# Antibody Fv variants against ribosomal protein uL29

The target is large ribosomal subunit protein uL29 from Wolbachia sp. subsp. Drosophila simulans.

Target sequence: MDIADIESRSSQELHEILVNLRKEFVNLVFQKKLGQCNNISRFSLIRKSIARILTTLNKRRREEKNA

Starting Fv, with VH and VL each numbered sequentially: VH: DVQLKQSGPGLVQPSQSLSITCTVSGFSLTSYEIHWVRQSPGKGLEWLGVINKDGDTAYNAAFISRLTISKDNSKSQVFFKMNSLQANDTGIYYCGRLGFLGALAYWGQGTSVTVSS VL: DIQMTQTTSSLSASLGDRVTISCRASQDIGYWLNWYQQKPDGTVKLLIYYSNLLHSGVPSRFSGSGSGTDYSLTISNLEQEDIATYFCQQIYSDTWTFGGGTKLEIK

Every structure and outcome here comes from a prediction model, with nothing measured in the lab.

## The tip of CDR-H3

Per the model, VH F100M probably lowers affinity sharply. In the starting template, VH Phe100 packs against target Asp5, Ile6 and Ile53. With methionine, the model cannot place the Fv reliably. A flexible chain may be a poor substitute for a broad, rigid ring against those isoleucines.

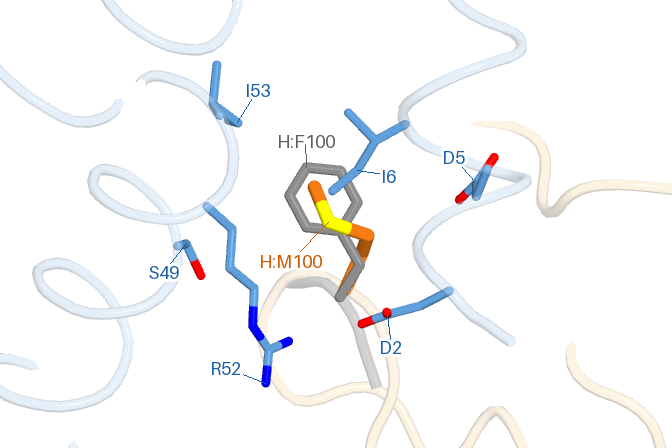
VH F100M near target Asp5, Ile6 and Ile53, with the old side chain gray, the new one orange and target residues blue. Only one of the repeated predictions is pictured each time, with dashes for its possible hydrogen bonds; the text goes by what most predictions agree on, which may be fewer bonds.

The predicted change for VH L101R is a large drop in binding. VH Leu101 rests on target Leu21, while the arginine variant has no dependable pose. Putting a charge into a nonpolar contact is a plausible cost.

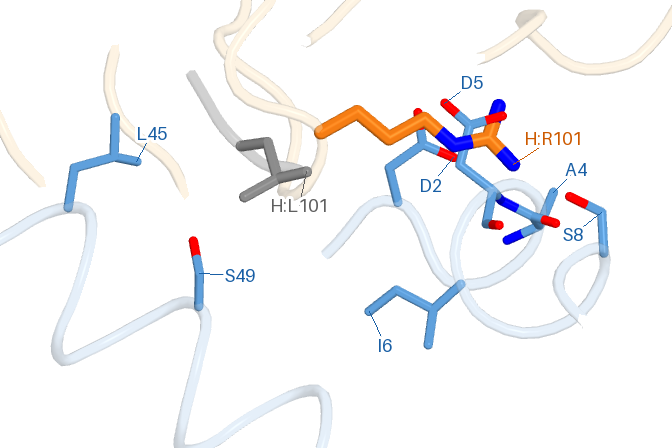
VH L101R, laid onto the template's pose, near target Asp5, Ile6 and Leu45.

Computed affinity after VH F100L plus VH G102R is much reduced. The pair removes the Phe100 ring and puts a long, charged side chain where glycine only grazes target Leu45. No convincing complex forms, and either replacement could be responsible.

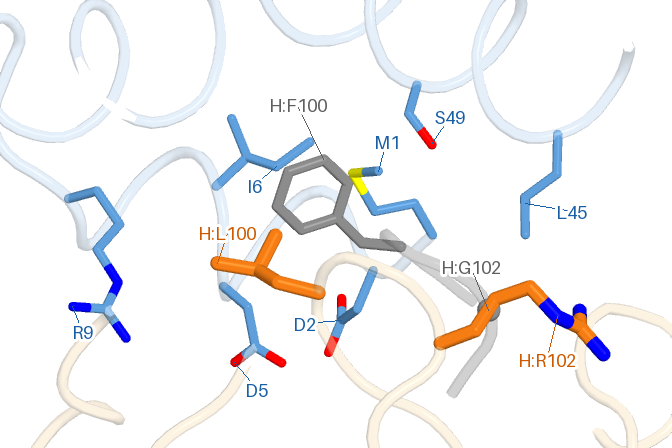
VH F100L and G102R near target Asp5, Ile6 and Leu45.

## CDR-L2 and the adjoining framework

VL L54Y is expected to make the Fv bind worse. Leucine and tyrosine both hydrogen-bond to target Arg9 through their backbone, so the ring adds no contact. Elsewhere, VH Phe100 leaves target Asp5, and VL Asp94 loses its bond to the target's Ile40 backbone. The cost may therefore come from a shift in how the Fv sits.

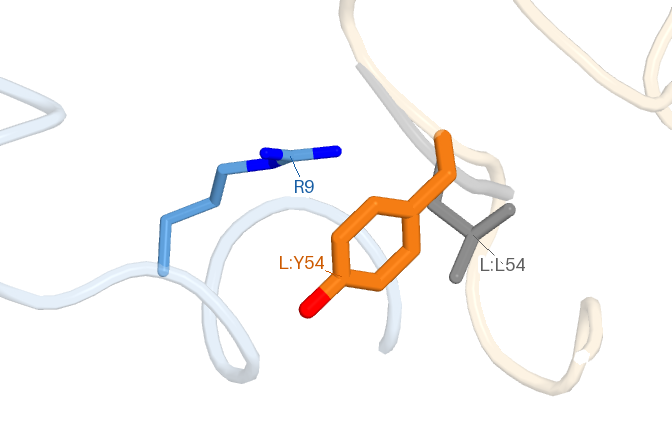
VL L54Y beside target Arg9.

According to the model, VL Y49S with VL L53Y probably weakens binding greatly. Framework Tyr49 packs on target Asp5, and Leu53 on target Arg9. This variant shrinks one side chain and enlarges the other, and its placement becomes too uncertain to read contacts from.

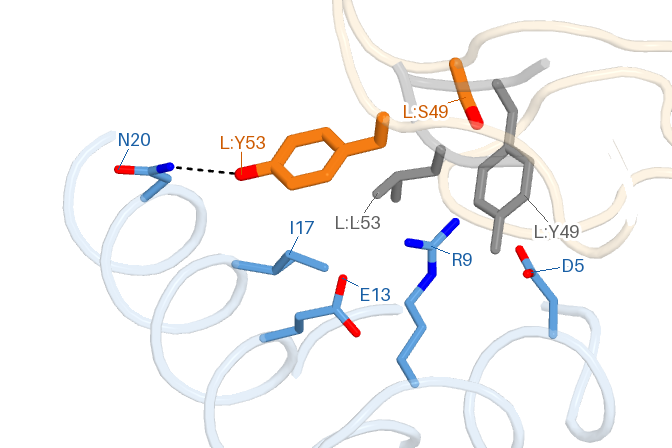
VL Y49S and L53Y near target Asp5, Arg9 and Ile17.

## CDR-H3 and CDR-L3

For VH L101V, the forecast is a steep decrease in binding. Valine keeps the nonpolar character of the leucine that touches target Leu21, yet gives no reliable pose. It is shorter and branches nearer the backbone, which suggests that shape matters here as well as hydrophobicity.

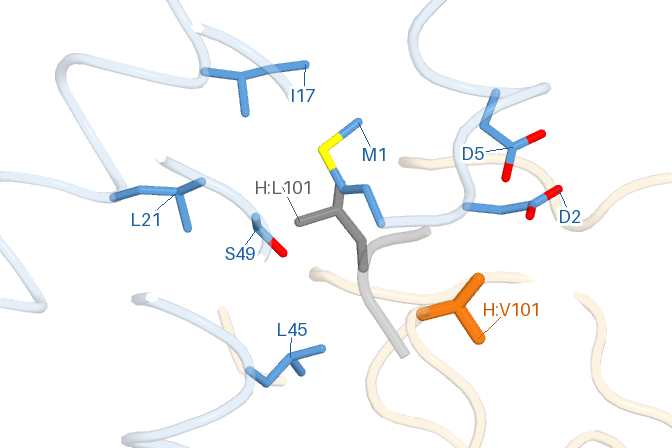
VH L101V near target Ile17, Leu21 and Leu45.

Modelled affinity falls a long way after VH L101W with VL Y92M. Tryptophan is much bulkier than the leucine facing target Leu21. Methionine replaces a tyrosine that packs on target Arg42 and bonds to it through the backbone. With no credible pose, the two effects cannot be separated.

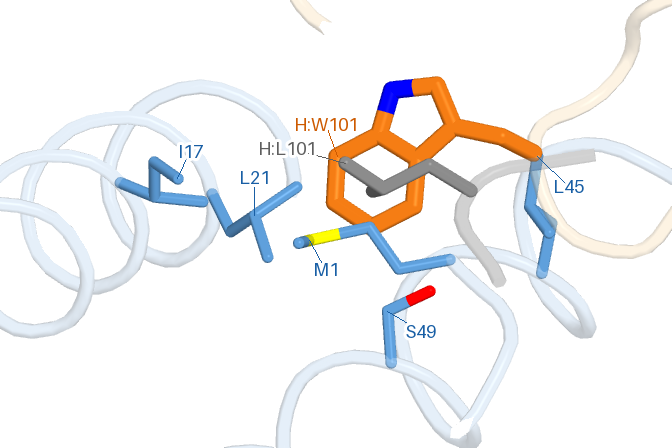
VH L101W near target Ile17, Leu21 and Leu45.

VH G99P is predicted to make the Fv a far poorer binder. Gly99 only brushes target Asp2 and Arg52, yet the proline variant fails to dock convincingly. Proline restricts the backbone, so it may disturb the loop that presents VH Phe100 and Leu101.

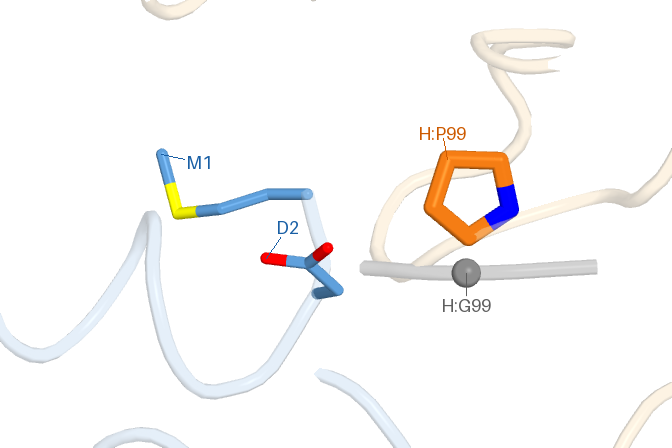
VH G99P near target Met1 and Asp2.

## CDR-H1 and the light-chain contacts

Per the model, VH Y32H together with VL D94N probably boosts affinity, and this variant becomes the template. VH Tyr32 packs on target Met1 and bonds to its backbone, whereas histidine hardly reaches it. VL Asp94 packs on target Asn39 and bonds to the backbone of Ile40 and Ser41. Asparagine keeps the Asn39 packing and bonds to Ser41 and the Asn38 backbone, while VL Tyr92 gains a backbone bond to Asn39.

An amide can donate hydrogen bonds as well as accept them, which may suit this polar stretch of the target. Neither replacement is tested alone, though, so the credit belongs to the pair.

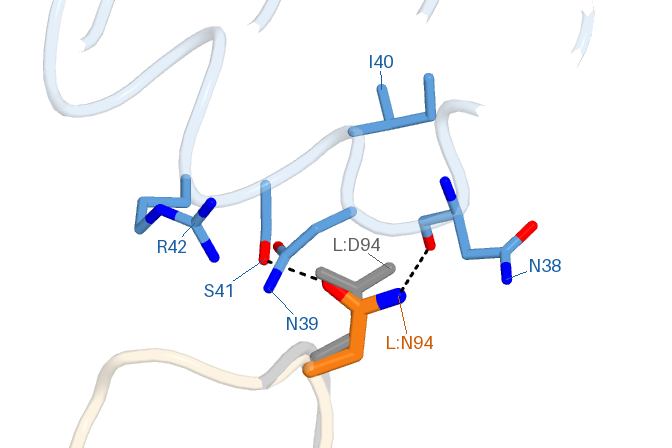
VL D94N among target Asn38, Asn39, Ile40, Ser41 and Arg42.

The computed effect of VL Y49G is a large decrease in binding. The tyrosine's packing on target Asp5 disappears, along with the bonds from VL His55 and Ser56 to Asp5 and the contact of VL Leu53 with target Arg9. VH Arg97 gains a salt bridge to target Asp2 and VH Phe100 reaches target Ile17, without making up the loss. The ring seems to support this whole patch.

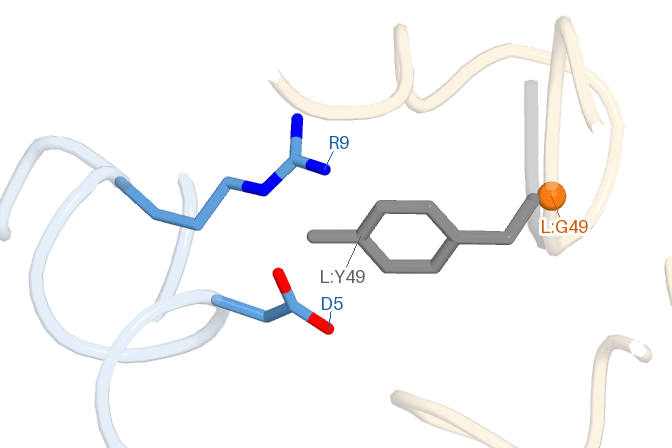
VL Y49G near target Asp5 and Arg9.

Predicted affinity after VL L53W is much lower. In this template, leucine packs on target Arg9 and Ile17, and tryptophan keeps both while adding Leu14. However, VH Phe100 trades target Asp5 for Asp2 and Ser49, and VL Asn94 loses its bond to target Ser41, although the VH Arg97 bridge to Asp2 forms. The larger ring may nudge the target out of position.

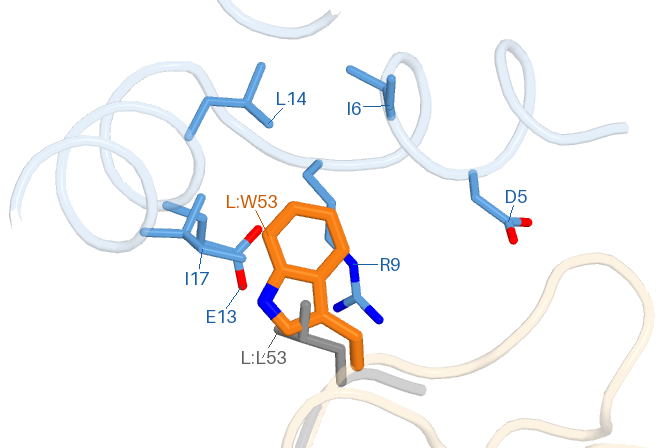
VL L53W near target Arg9, Leu14 and Ile17.

VL S93Y leaves the Fv binding worse in the model. Serine and tyrosine alike just skim target Asn39. Elsewhere, VH Arg97 pairs with target Asp2, and VH Tyr106 picks up target Met1 and the Asp2 backbone. These contacts do not explain the decline.

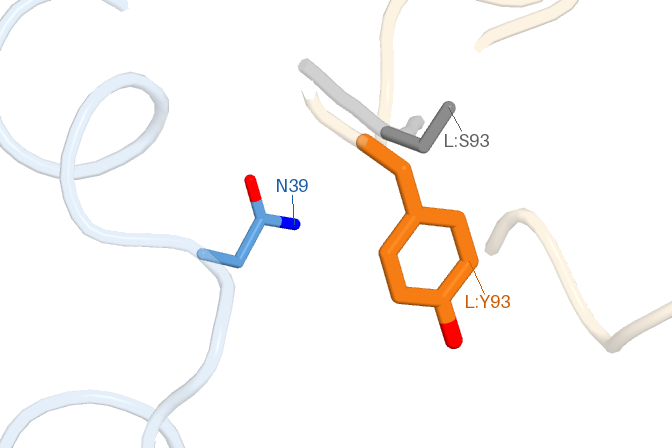
VL S93Y beside target Asn39.

## The CDR3 loops of both chains

The model indicates that VH G99L probably lowers affinity. Glycine scarcely meets target Asp2, while leucine packs on both Asp2 and Asp5. VL Tyr49 gains a hydrogen bond to Asp5, and the VH Arg97 bridge to Asp2 appears again. A greasy side chain is a poor partner for carboxylates and, as with proline, the loop may miss glycine's flexibility.

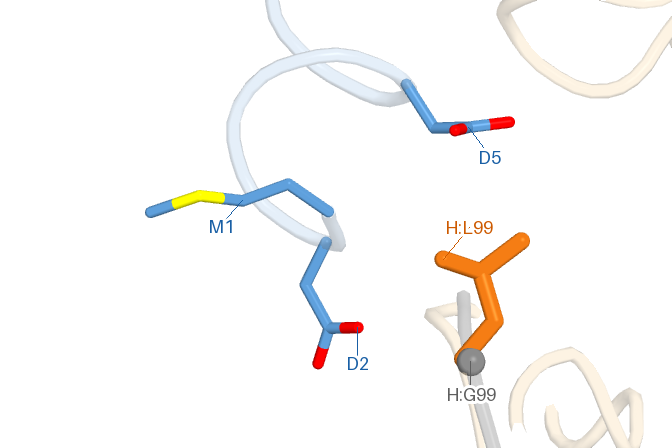
VH G99L near target Met1, Asp2 and Asp5.

For VH F100H plus VL N94H, the predicted change is a major loss of binding. A smaller, polar ring replaces the phenylalanine on target Asp5, Ile6 and Ile53. The other histidine replaces the amide that engages target Asn38, Asn39 and Ser41. No trustworthy pose emerges, and either change could account for that.

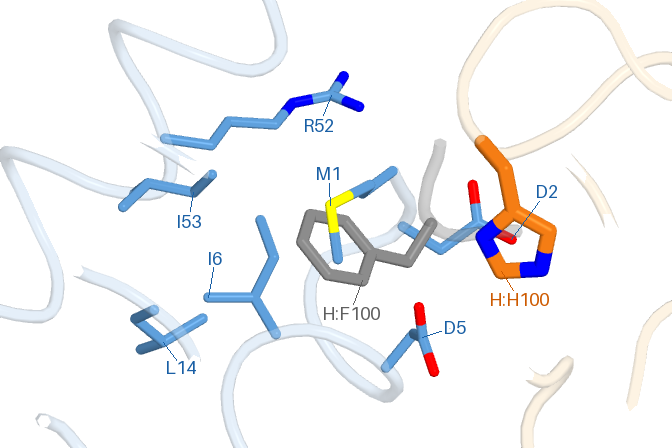
VH F100H near target Asp5, Ile6, Leu14 and Ile53.

Expected affinity after VL Y92Q with VL S93E is greatly reduced. Tyr92 packs on target Arg42 and hydrogen-bonds to it and to Asn39, but glutamine keeps only the packing. Glutamate, like serine, stays at the fringe of Asn39. VL Asn94 also loses its hold on target Asn38 and Asn39, so the pair appears to loosen the CDR-L3 network.

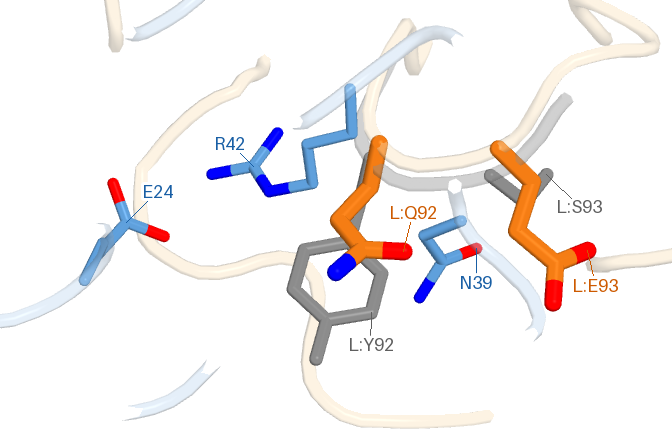
VL Y92Q and S93E near target Glu24, Asn39 and Arg42.

VL N94Y is predicted to make the Fv bind less well. Asparagine's bonds to target Asn38 and Ser41 go, and tyrosine makes only glancing contact with Asn39 and Ser41. The VH Arg97 bridge to target Asp2 returns without compensating. A compact polar group seems a better fit here.

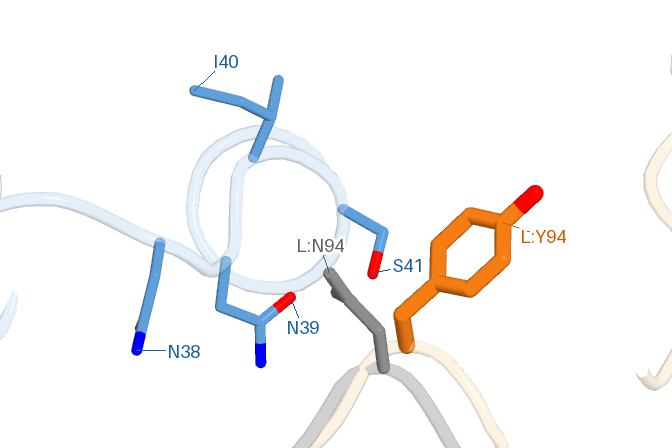
VL N94Y near target Asn38, Asn39 and Ser41.

Per the model, VH L101F combined with VL S93H probably cuts affinity severely. In this template, VH Leu101 packs on target Ile17, and VL Ser93 lightly touches target Asn39. The variant has no well-defined pose. Both positions fare badly in other variants, so neither ring can be singled out.

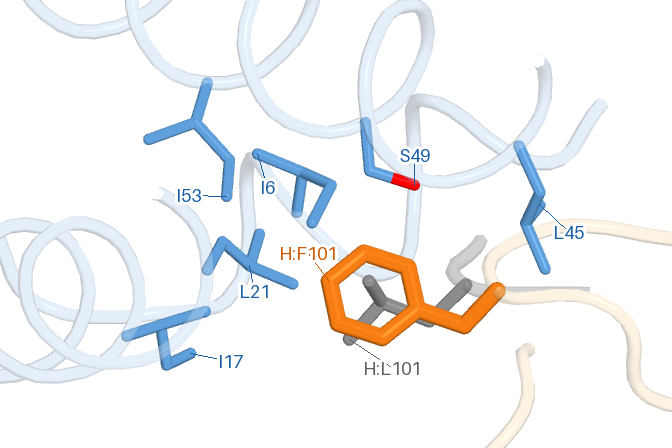
VH L101F near target Ile17, Leu21 and Leu45.

The computed change for VH L98D is an increase in binding, and the replacement is kept. Leucine has no stable contact with the target, whereas aspartate forms a salt bridge with target Lys48. VH Phe100 also gains packing on target Leu14. The likely benefit is that an idle nonpolar side chain becomes a charge partner while the loop's hydrophobic tip stays intact.

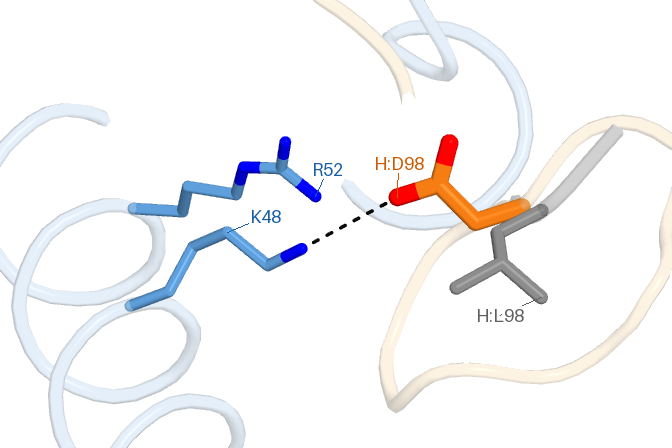
VH L98D near target Lys48 and Arg52.

## The resulting complex

The best design overall carries VH Y32H, VH L98D and VL D94N. It is predicted to bind far better than the starting Fv, though confidence in its modelled interface is only moderate.

Final Fv: VH: DVQLKQSGPGLVQPSQSLSITCTVSGFSLTSHEIHWVRQSPGKGLEWLGVINKDGDTAYNAAFISRLTISKDNSKSQVFFKMNSLQANDTGIYYCGRDGFLGALAYWGQGTSVTVSS VL: DIQMTQTTSSLSASLGDRVTISCRASQDIGYWLNWYQQKPDGTVKLLIYYSNLLHSGVPSRFSGSGSGTDYSLTISNLEQEDIATYFCQQIYSNTWTFGGGTKLEIK

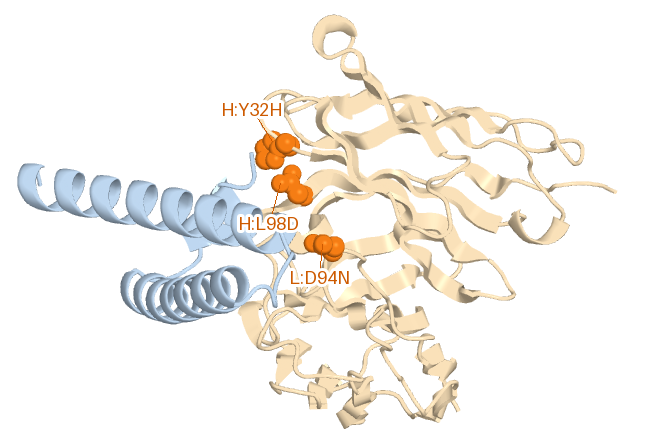
The final complex, with the target pale blue, the Fv pale orange and side chains that differ from the start as orange spheres.

## What this target wants

The predictions favor a closely fitted hydrophobic CDR-H3 tip: VH Phe100 against target Asp5, Ile6, Leu14, Ile17 and Ile53, and VH Leu101 against Ile17 and Leu21. Next to these, they favor glycine at VH 99 and aspartate at VH 98, facing target Lys48.

On the light chain, they favor the Tyr49 ring on target Asp5, where VL His55 and Ser56 add hydrogen bonds, and leucines at VL 53 and 54 beside target Arg9. In CDR-L3, the preferred set is Tyr92 on target Arg42, a small Ser93, and a compact polar Asn94 for target Asn38, Asn39 and Ser41. VL Trp32 packs on target Leu21, Glu24, Arg42, Leu45 and Ile46 and bonds to Glu24. It looks central, but no variant tests it.

The predictions argue against replacing VH Phe100 or Leu101, stripping the ring from VL 49, or adding bulky aromatics at VL 53, 54, 93 or 94. They also discourage chasing extra contacts for their own sake, since the bridge from VH Arg97 to target Asp2 is gained only in variants predicted to bind worse.